# Minibinder design against a Streptomyces NIPSNAP domain-containing protein

Target sequence: MITCHLRYEIDPRQVSAFEEYVTGWIPIVNRLGGTHHGCFLPSEGANDIAYALFSFPSLAAYESYREAIRRDAEARGLWQLSEQTGCIRRFDRTFLRPVTGVTGARATA

Starting binder, 82 residues: SAEEVVASIQRMPRLPRILSIILDVIMKLMRKIRRGGGASEEDREELEDQIQLFFENVKKYPEQGEALREAVERLKEELKKQ

This is the structural model for those sequences.
């Protein structure tokens, strides 16, 4: 099991477009072999930092997902949305090993 | 015309942003190709790709109602004339 952590630096004037972008990825990740754990928008504090978390059974499964999304119409629509709105300024992608029993299926309070 | 149908869809209330953005790209390409100056085979190929992308993404919004479905069918009809 591998968990992908995404930290987004977003344009705070484009939070609604970013919300559409990051929300649209939930069904894509889930249907292409992943488990989406949620999306988190700016609230208190910094107004331009957001997060998303999702997991795959292995790096090989993640690699297959990466190949599949290149052809996926919904993914292409989301990339075009992000490109045209400029809602994402940069992001960091980190791959992590989850601790047993806390991954996705047991959402935190 | 196809451009007129695209413009009518763009004016629909509550049009999903994903669809609106694809239609913006389509409109820009159609206008570039219609003007004729410097339009390339690459521009026509990109237009066809964006039209395909629109039709595939519009399927994800069945709740948008009959007006969108009718406009999509009109667009298909106008594109066949070209």

The target was a NIPSNAP domain-containing protein from an unclassified Streptomyces, and the sequence shown may be one domain of it. The site was helical, taking in target S16, A17, E20 and G24 and a second stretch from A73 to T85.

The starting binder met this site with two helices. On helix 2, R17 formed a salt bridge with target E20, hydrogen-bonded to S16 and packed against A17, E20 and L81. Binder I18 lay on target G77 and L78, and binder I21 on target Q80, L81 and Q84. On helix 3, D49 paired with target R76, Q50 hydrogen-bonded to target Q80, and L53 covered target A73 and R76. Further along, binder E56 and N57 met target A73, and binder K60 paired with target E74.

All structures and outcomes here were computed, with each mutation's effect inferred from a predicted interface and never measured. Every mutation was in the binder, and each trial was built on and compared with the running best, initially the starting design.

1. R17E, I18V and I22F together were predicted to weaken binding greatly. The variant could not be placed reliably on the target, so its new contacts were unknown. Binder R17 had paired with target E20, and glutamate would set one negative charge against another. Valine offered less side chain to cover target G77 and L78, while phenylalanine added bulk where I22 had only grazed target Q80. The charge reversal was a plausible cause, but the three effects could not be separated.

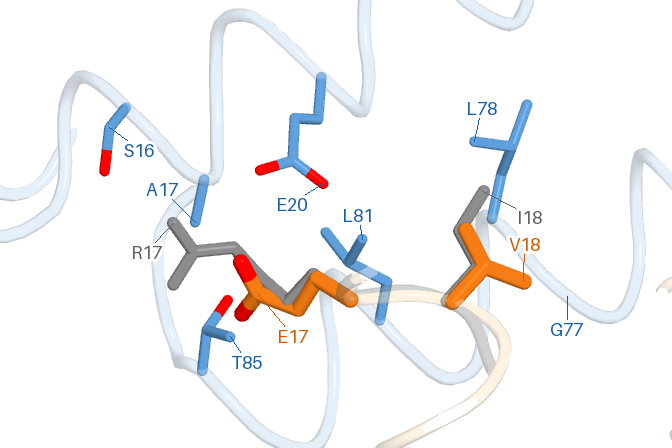
R17E and I18V, laid onto the earlier design's pose near target E20, G77, L78 and L81, with old side chains in gray, new ones in orange and target residues in blue. The close-ups each come from a single predicted structure, whose polar contacts are dashed; only those that persist from model to model count as bonds in the text.

2. With I21L and N57E, the modelled interface deteriorated sharply, and no dependable binding pose emerged. Binder I21 had fitted against target Q80, L81 and Q84. Leucine has the same volume but branches farther from the backbone, which may have spoiled that fit. Binder N57 had hydrogen-bonded to the backbone of target A73. A charged glutamate cannot donate a hydrogen bond as the asparagine amide can, and it would also sit near the acidic target E74.

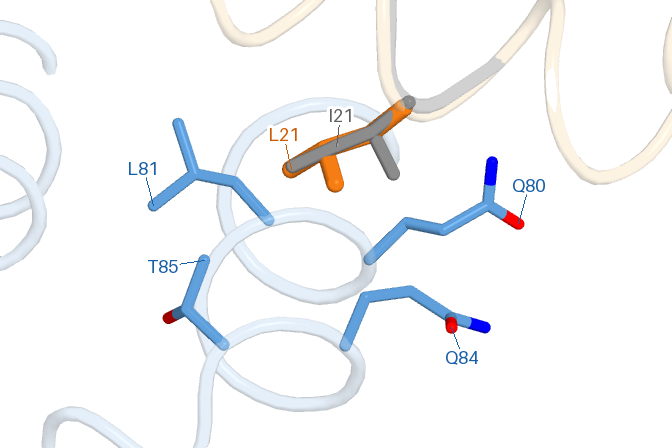
I21L, laid onto the earlier design's pose, with target Q80, L81, Q84 and T85.

3. The helix 3 pair N57A and K60Q was predicted to impair binding severely. Alanine had no side-chain group to continue the hydrogen bond from N57 to the target A73 backbone, and neutral glutamine could not replace the salt bridge from K60 to target E74. The variant's placement was uncertain. Removing two neighboring polar contacts at once may have loosened this end of the helix, though neither mutation was tested alone.

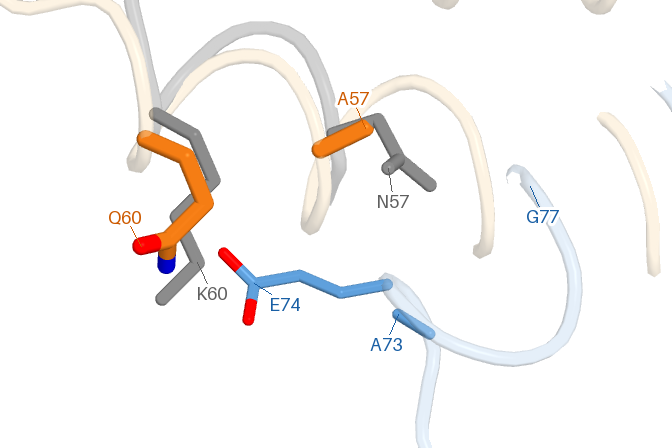
K60Q and N57A beside target A73, E74 and G77.

4. R17I, on its own, was predicted to weaken binding greatly. Arginine had done two jobs, packing against target A17, E20 and L81 while its charged tip bonded to S16 and E20. Isoleucine could supply only nonpolar surface, and the prediction did not settle on a pose. The starting design therefore seemed to depend on the reach or polar contacts of arginine.

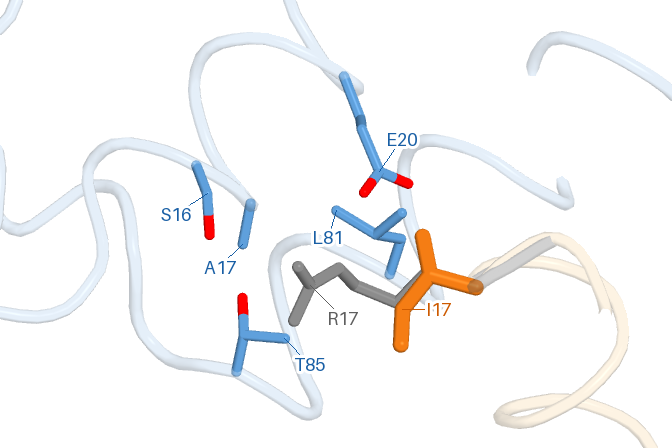
R17I, laid onto the earlier design's pose, among target S16, A17, E20, L81 and T85.

5. Combining I18L, I21S and D49N made the modelled interface deteriorate, leaving no trustworthy pose. Leucine changed the shape of the side chain that had rested on target G77 and L78. Serine put a small polar group where I21 had covered target L81 and its neighbors, and asparagine removed the charge with which D49 had paired with target R76. Lost packing, lost charge or both could have accounted for the decline.

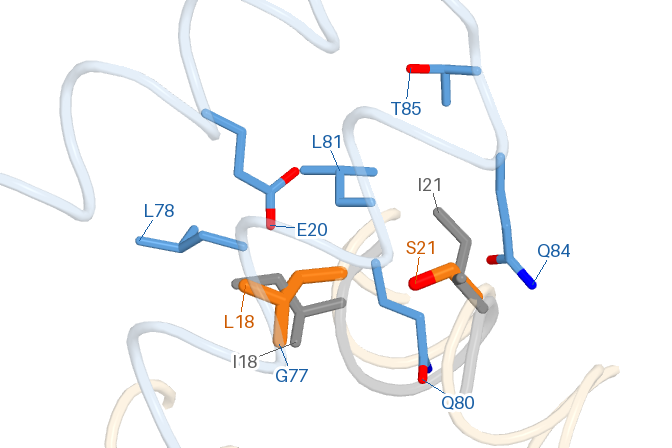
I18L and I21S with target G77, L78, Q80, L81 and Q84.

6. I18V, A39P and N57Q were predicted to impair binding heavily, and the binder's position became unclear. Binder A39 lay in a loop with no lasting target contact, so proline would probably have acted through backbone shape, if at all. The other mutations each changed an interface residue by one carbon. Valine shortened the side chain facing target G77 and L78, while glutamine lengthened the reach of the amide that had bonded to the target A73 backbone. Such bonds depend on distance and angle, so similar chemistry may not have been enough.

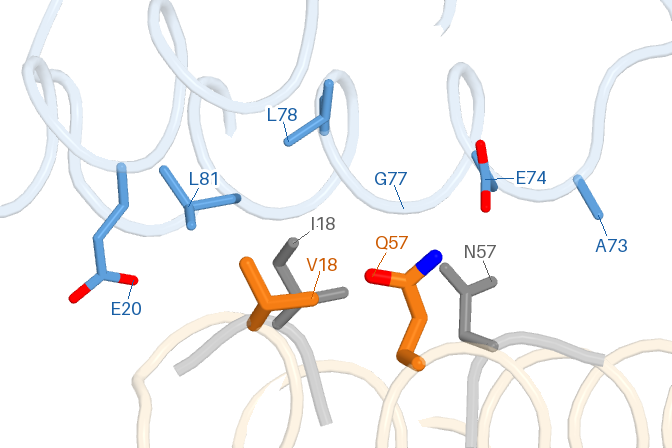
I18V and N57Q near target A73, E74, G77 and L78.

7. Under I18V, I21L and N57F, the modelled interface deteriorated badly. There was again no reliable arrangement from which to read contacts. The first two mutations reshaped the binder's nonpolar patch over target G77, L78 and L81, and the third put an aromatic ring in place of the amide bonded to target A73. Every replacement tried at binder position 57 had now accompanied a large predicted loss, but always alongside other interface mutations.

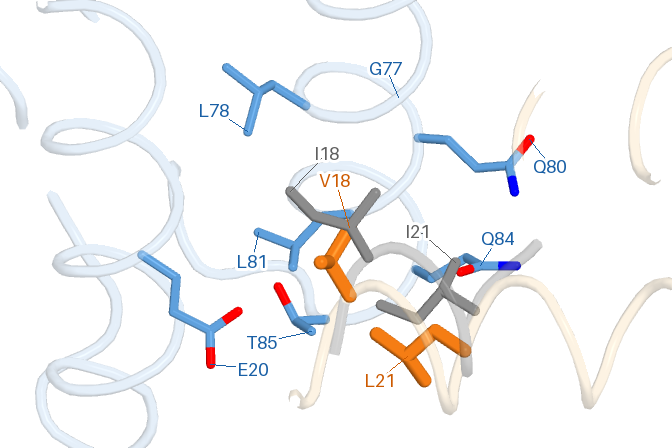
I21L and I18V facing target G77, L78, Q80, L81 and Q84.

8. R17I with V25K was predicted to weaken binding. Binder V25 had only brushed target Q80 and Q84, and lysine is long and polar enough in principle to reach those amides. The bonds from R17 to target S16 and E20 were again sacrificed. The decline was less severe than with R17I alone, but the pose remained unresolved, so no new contact could explain the difference.

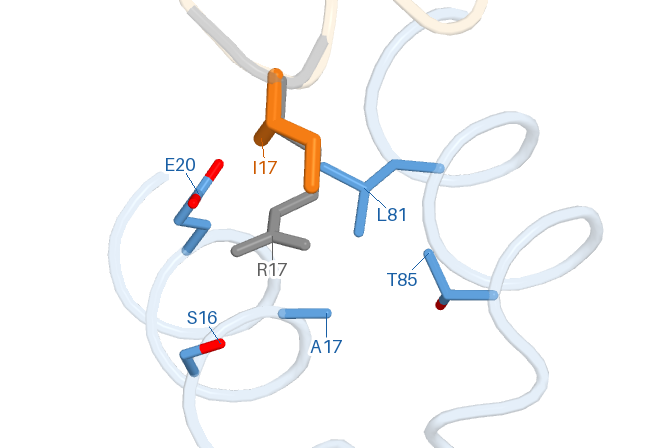
R17I, laid onto the earlier design's pose, next to target S16, A17, E20 and L81.

9. The single mutation L53D was predicted to impair binding severely. Binder L53 had packed against target A73 and R76. Although an aspartate near an arginine might suggest a salt bridge, no credible pose appeared, and binder D49 had already provided R76 with an acidic partner. The likely inference was that position 53 needed a nonpolar side chain against the hydrocarbon stem of R76, where a charged group would be costly to bury.

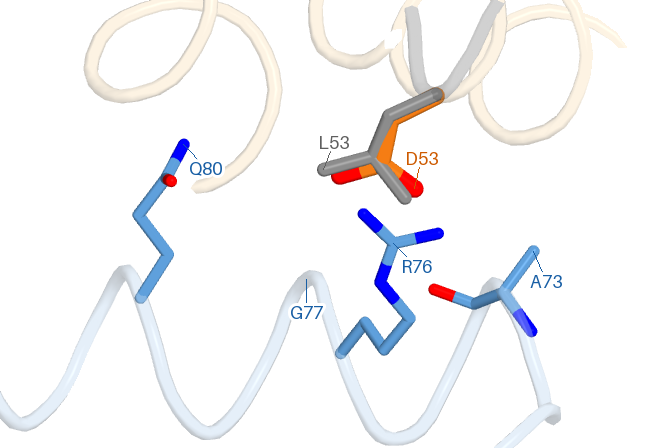
L53D, laid onto the earlier design's pose, with target A73, R76, G77 and Q80.

10. I21F alone caused the modelled interface to deteriorate sharply. Isoleucine had nestled against target Q80, L81 and Q84, whereas the phenylalanine variant could not be positioned with any certainty. Both residues are hydrophobic, so size and shape were the probable issue. A large, rigid ring may have held the binder and target helices too far apart.

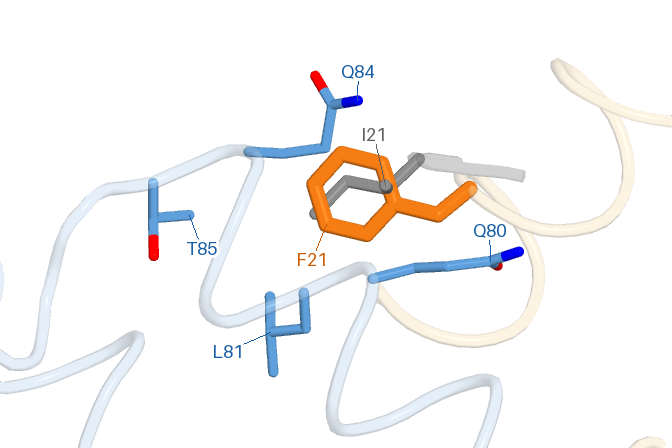
I21F against target Q80, L81, Q84 and T85.

11. R17D and I22A were predicted to weaken binding greatly, with no convincing pose. Aspartate replaced the salt bridge from binder R17 to target E20 with a probable repulsion, and was much shorter than the arginine that had reached target L81. Alanine would have withdrawn the faint contact between binder I22 and target Q80. The result echoed trial 1, although both acidic substitutions at position 17 came with a change at position 22.

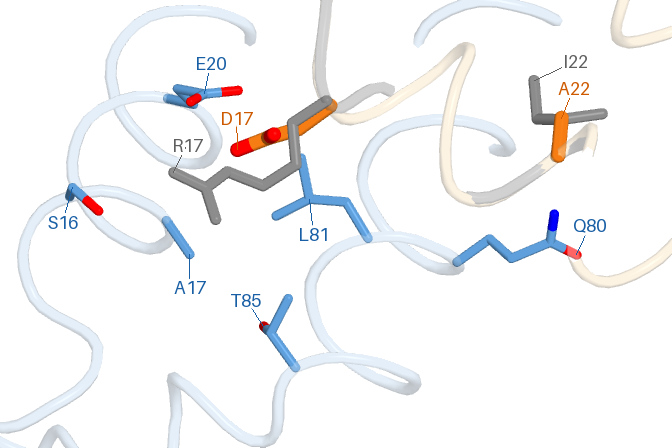
R17D and I22A, laid onto the earlier design's pose, near target S16, E20, Q80 and L81.

12. I22L, on its own, was predicted to strengthen binding. Where isoleucine had only skimmed target Q80, leucine packed against it, and binder V25 also settled onto target Q84. Leucine carries its branch farther out and suits helices well, which may have helped it meet the glutamine side chain. With no other mutation present, the gain belonged to this one, and the variant became the running best.

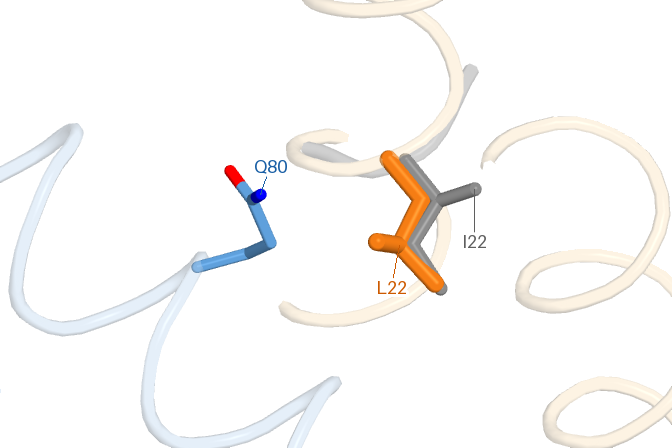
I22L beside target Q80.

13. With I21V and L53I added, the modelled interface improved. V21 kept target L81 and Q84 but no longer packed against Q80, while I53 kept target R76 and left A73. Elsewhere, binder Q50 gained packing on target Q80, binder I18 lost a contact with target L81, and binder K60 lost its salt bridge to target E74. These mixed changes did not clearly explain the gain, and neither mutation could be credited alone. Unlike leucine, serine or phenylalanine, valine preserved the compact branching of I21 next to the backbone, which may be why it was accommodated. Both mutations were carried forward.

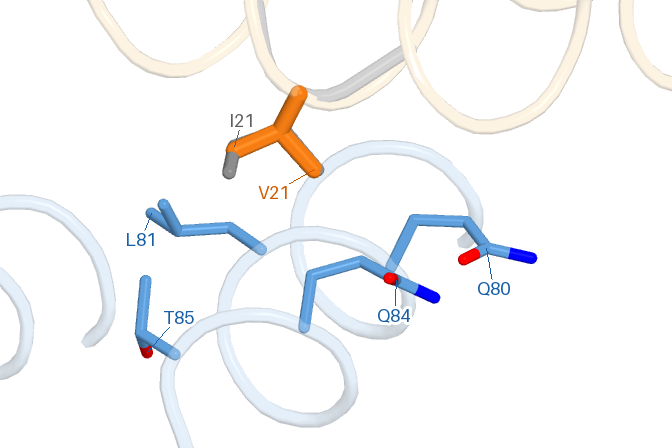
I21V with target Q80, L81, Q84 and T85.

14. R17I, I33M and A39G together were predicted to improve binding. I17 lacked arginine's salt bridge and side-chain hydrogen bond, but packed against target S16, A17, E20 and L81. The backbones of binder I17 and I18 now hydrogen-bonded to target E20, and I18 regained target L81, while binder Q50 lost its packing on target Q80. Positions 33 and 39 made no persistent target contact before or after. Target E20 had thus found new partners, which plausibly offset the lost charge pair. Since R17I had accompanied predicted losses in trials 4 and 8, its fit here probably depended on the mutations already adopted or on its two companions. This variant became the running best.

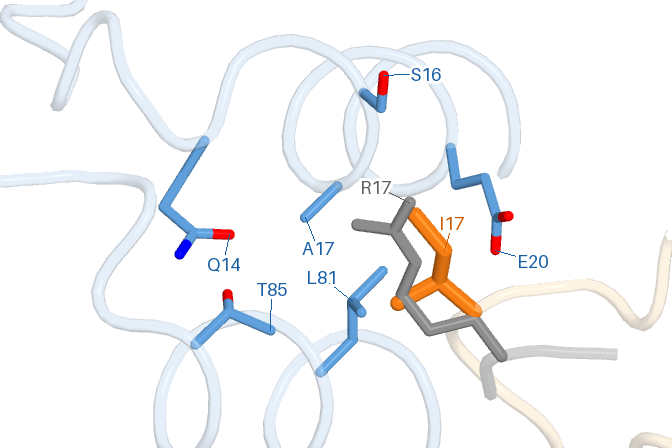
R17I surrounded by target Q14, S16, A17, E20 and L81.

15. I18V, A67P and L68F were predicted to impair binding. Binder I18 had packed against target G77, L78 and L81 and made a backbone hydrogen bond to target E20, but V18 retained only G77. Binder positions 67 and 68, in helix 4, had no regular contact with the target in either design. Proline can disrupt a helix and phenylalanine can crowd a core, so indirect effects may have added to the lost contacts.

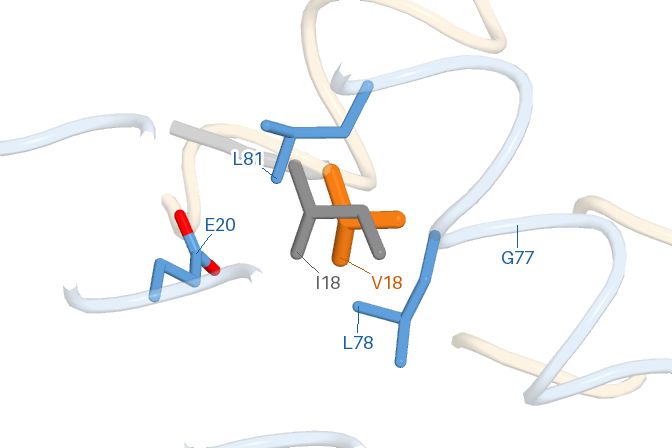
I18V near target E20, G77, L78 and L81.

16. I18V by itself was predicted to weaken binding. This time V18 kept the backbone hydrogen bond to target E20 as well as the contact with G77, yet it still lost target L78 and L81. The extra carbon of isoleucine appeared necessary to reach those leucines. This agreed with the predicted losses in every earlier trial containing I18V, and the running best kept I18.

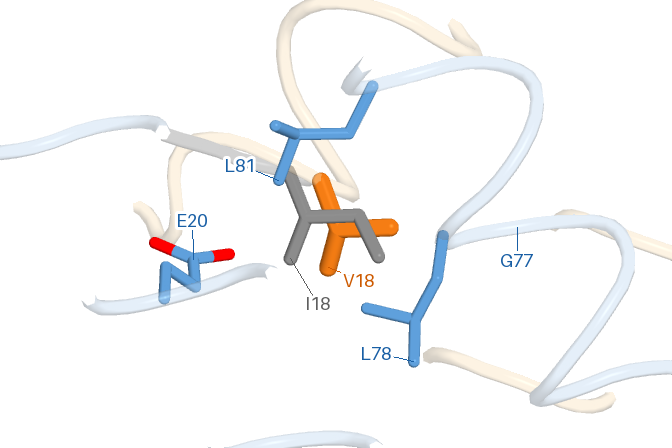
I18V as a single mutation, with target E20, G77, L78 and L81.

The overall best was the design from trial 14, carrying R17I, I21V, I22L, I33M, A39G and L53I. It was predicted to bind far better than the starting design, and its interface was modelled with confidence.

Final sequence: SAEEVVASIQRMPRLPIILSVLLDVIMKLMRKMRRGGGGSEEDREELEDQIQIFFENVKKYPEQGEALREAVERLKEELKKQ

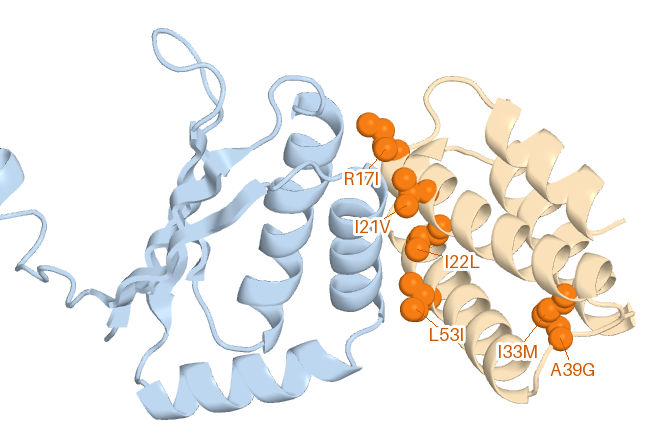
The whole final complex, with the target in pale blue, the binder in pale orange and side chains that differ from the start as orange spheres.

For this target, the predictions favored a closely fitted aliphatic face on binder helix 2. Position 18 was best as isoleucine, spanning target G77, L78 and L81. Position 21 suited a compact valine or isoleucine against target L81 and Q84, and position 22 favored leucine against target G77 and Q80, with V25 on target Q84. Position 17 depended on context: the starting design preferred arginine, while the final one accommodated isoleucine, with the binder backbone bonding to target E20.

On helix 3, the predictions favored isoleucine or leucine at position 53 against target R76. Around it, the best design kept D49 paired with target R76, Q50 bonded to target Q80, and E56 and N57 at target A73, though none of these was tested singly. K60 still packed against target E74, but its salt bridge proved dispensable.

The clearest changes to avoid, according to the predictions, were shortening binder position 18 to valine, placing phenylalanine at 21 and putting aspartate at 53. Acidic residues at 17 and replacements of N57 also looked unfavorable, on evidence from combined mutations only.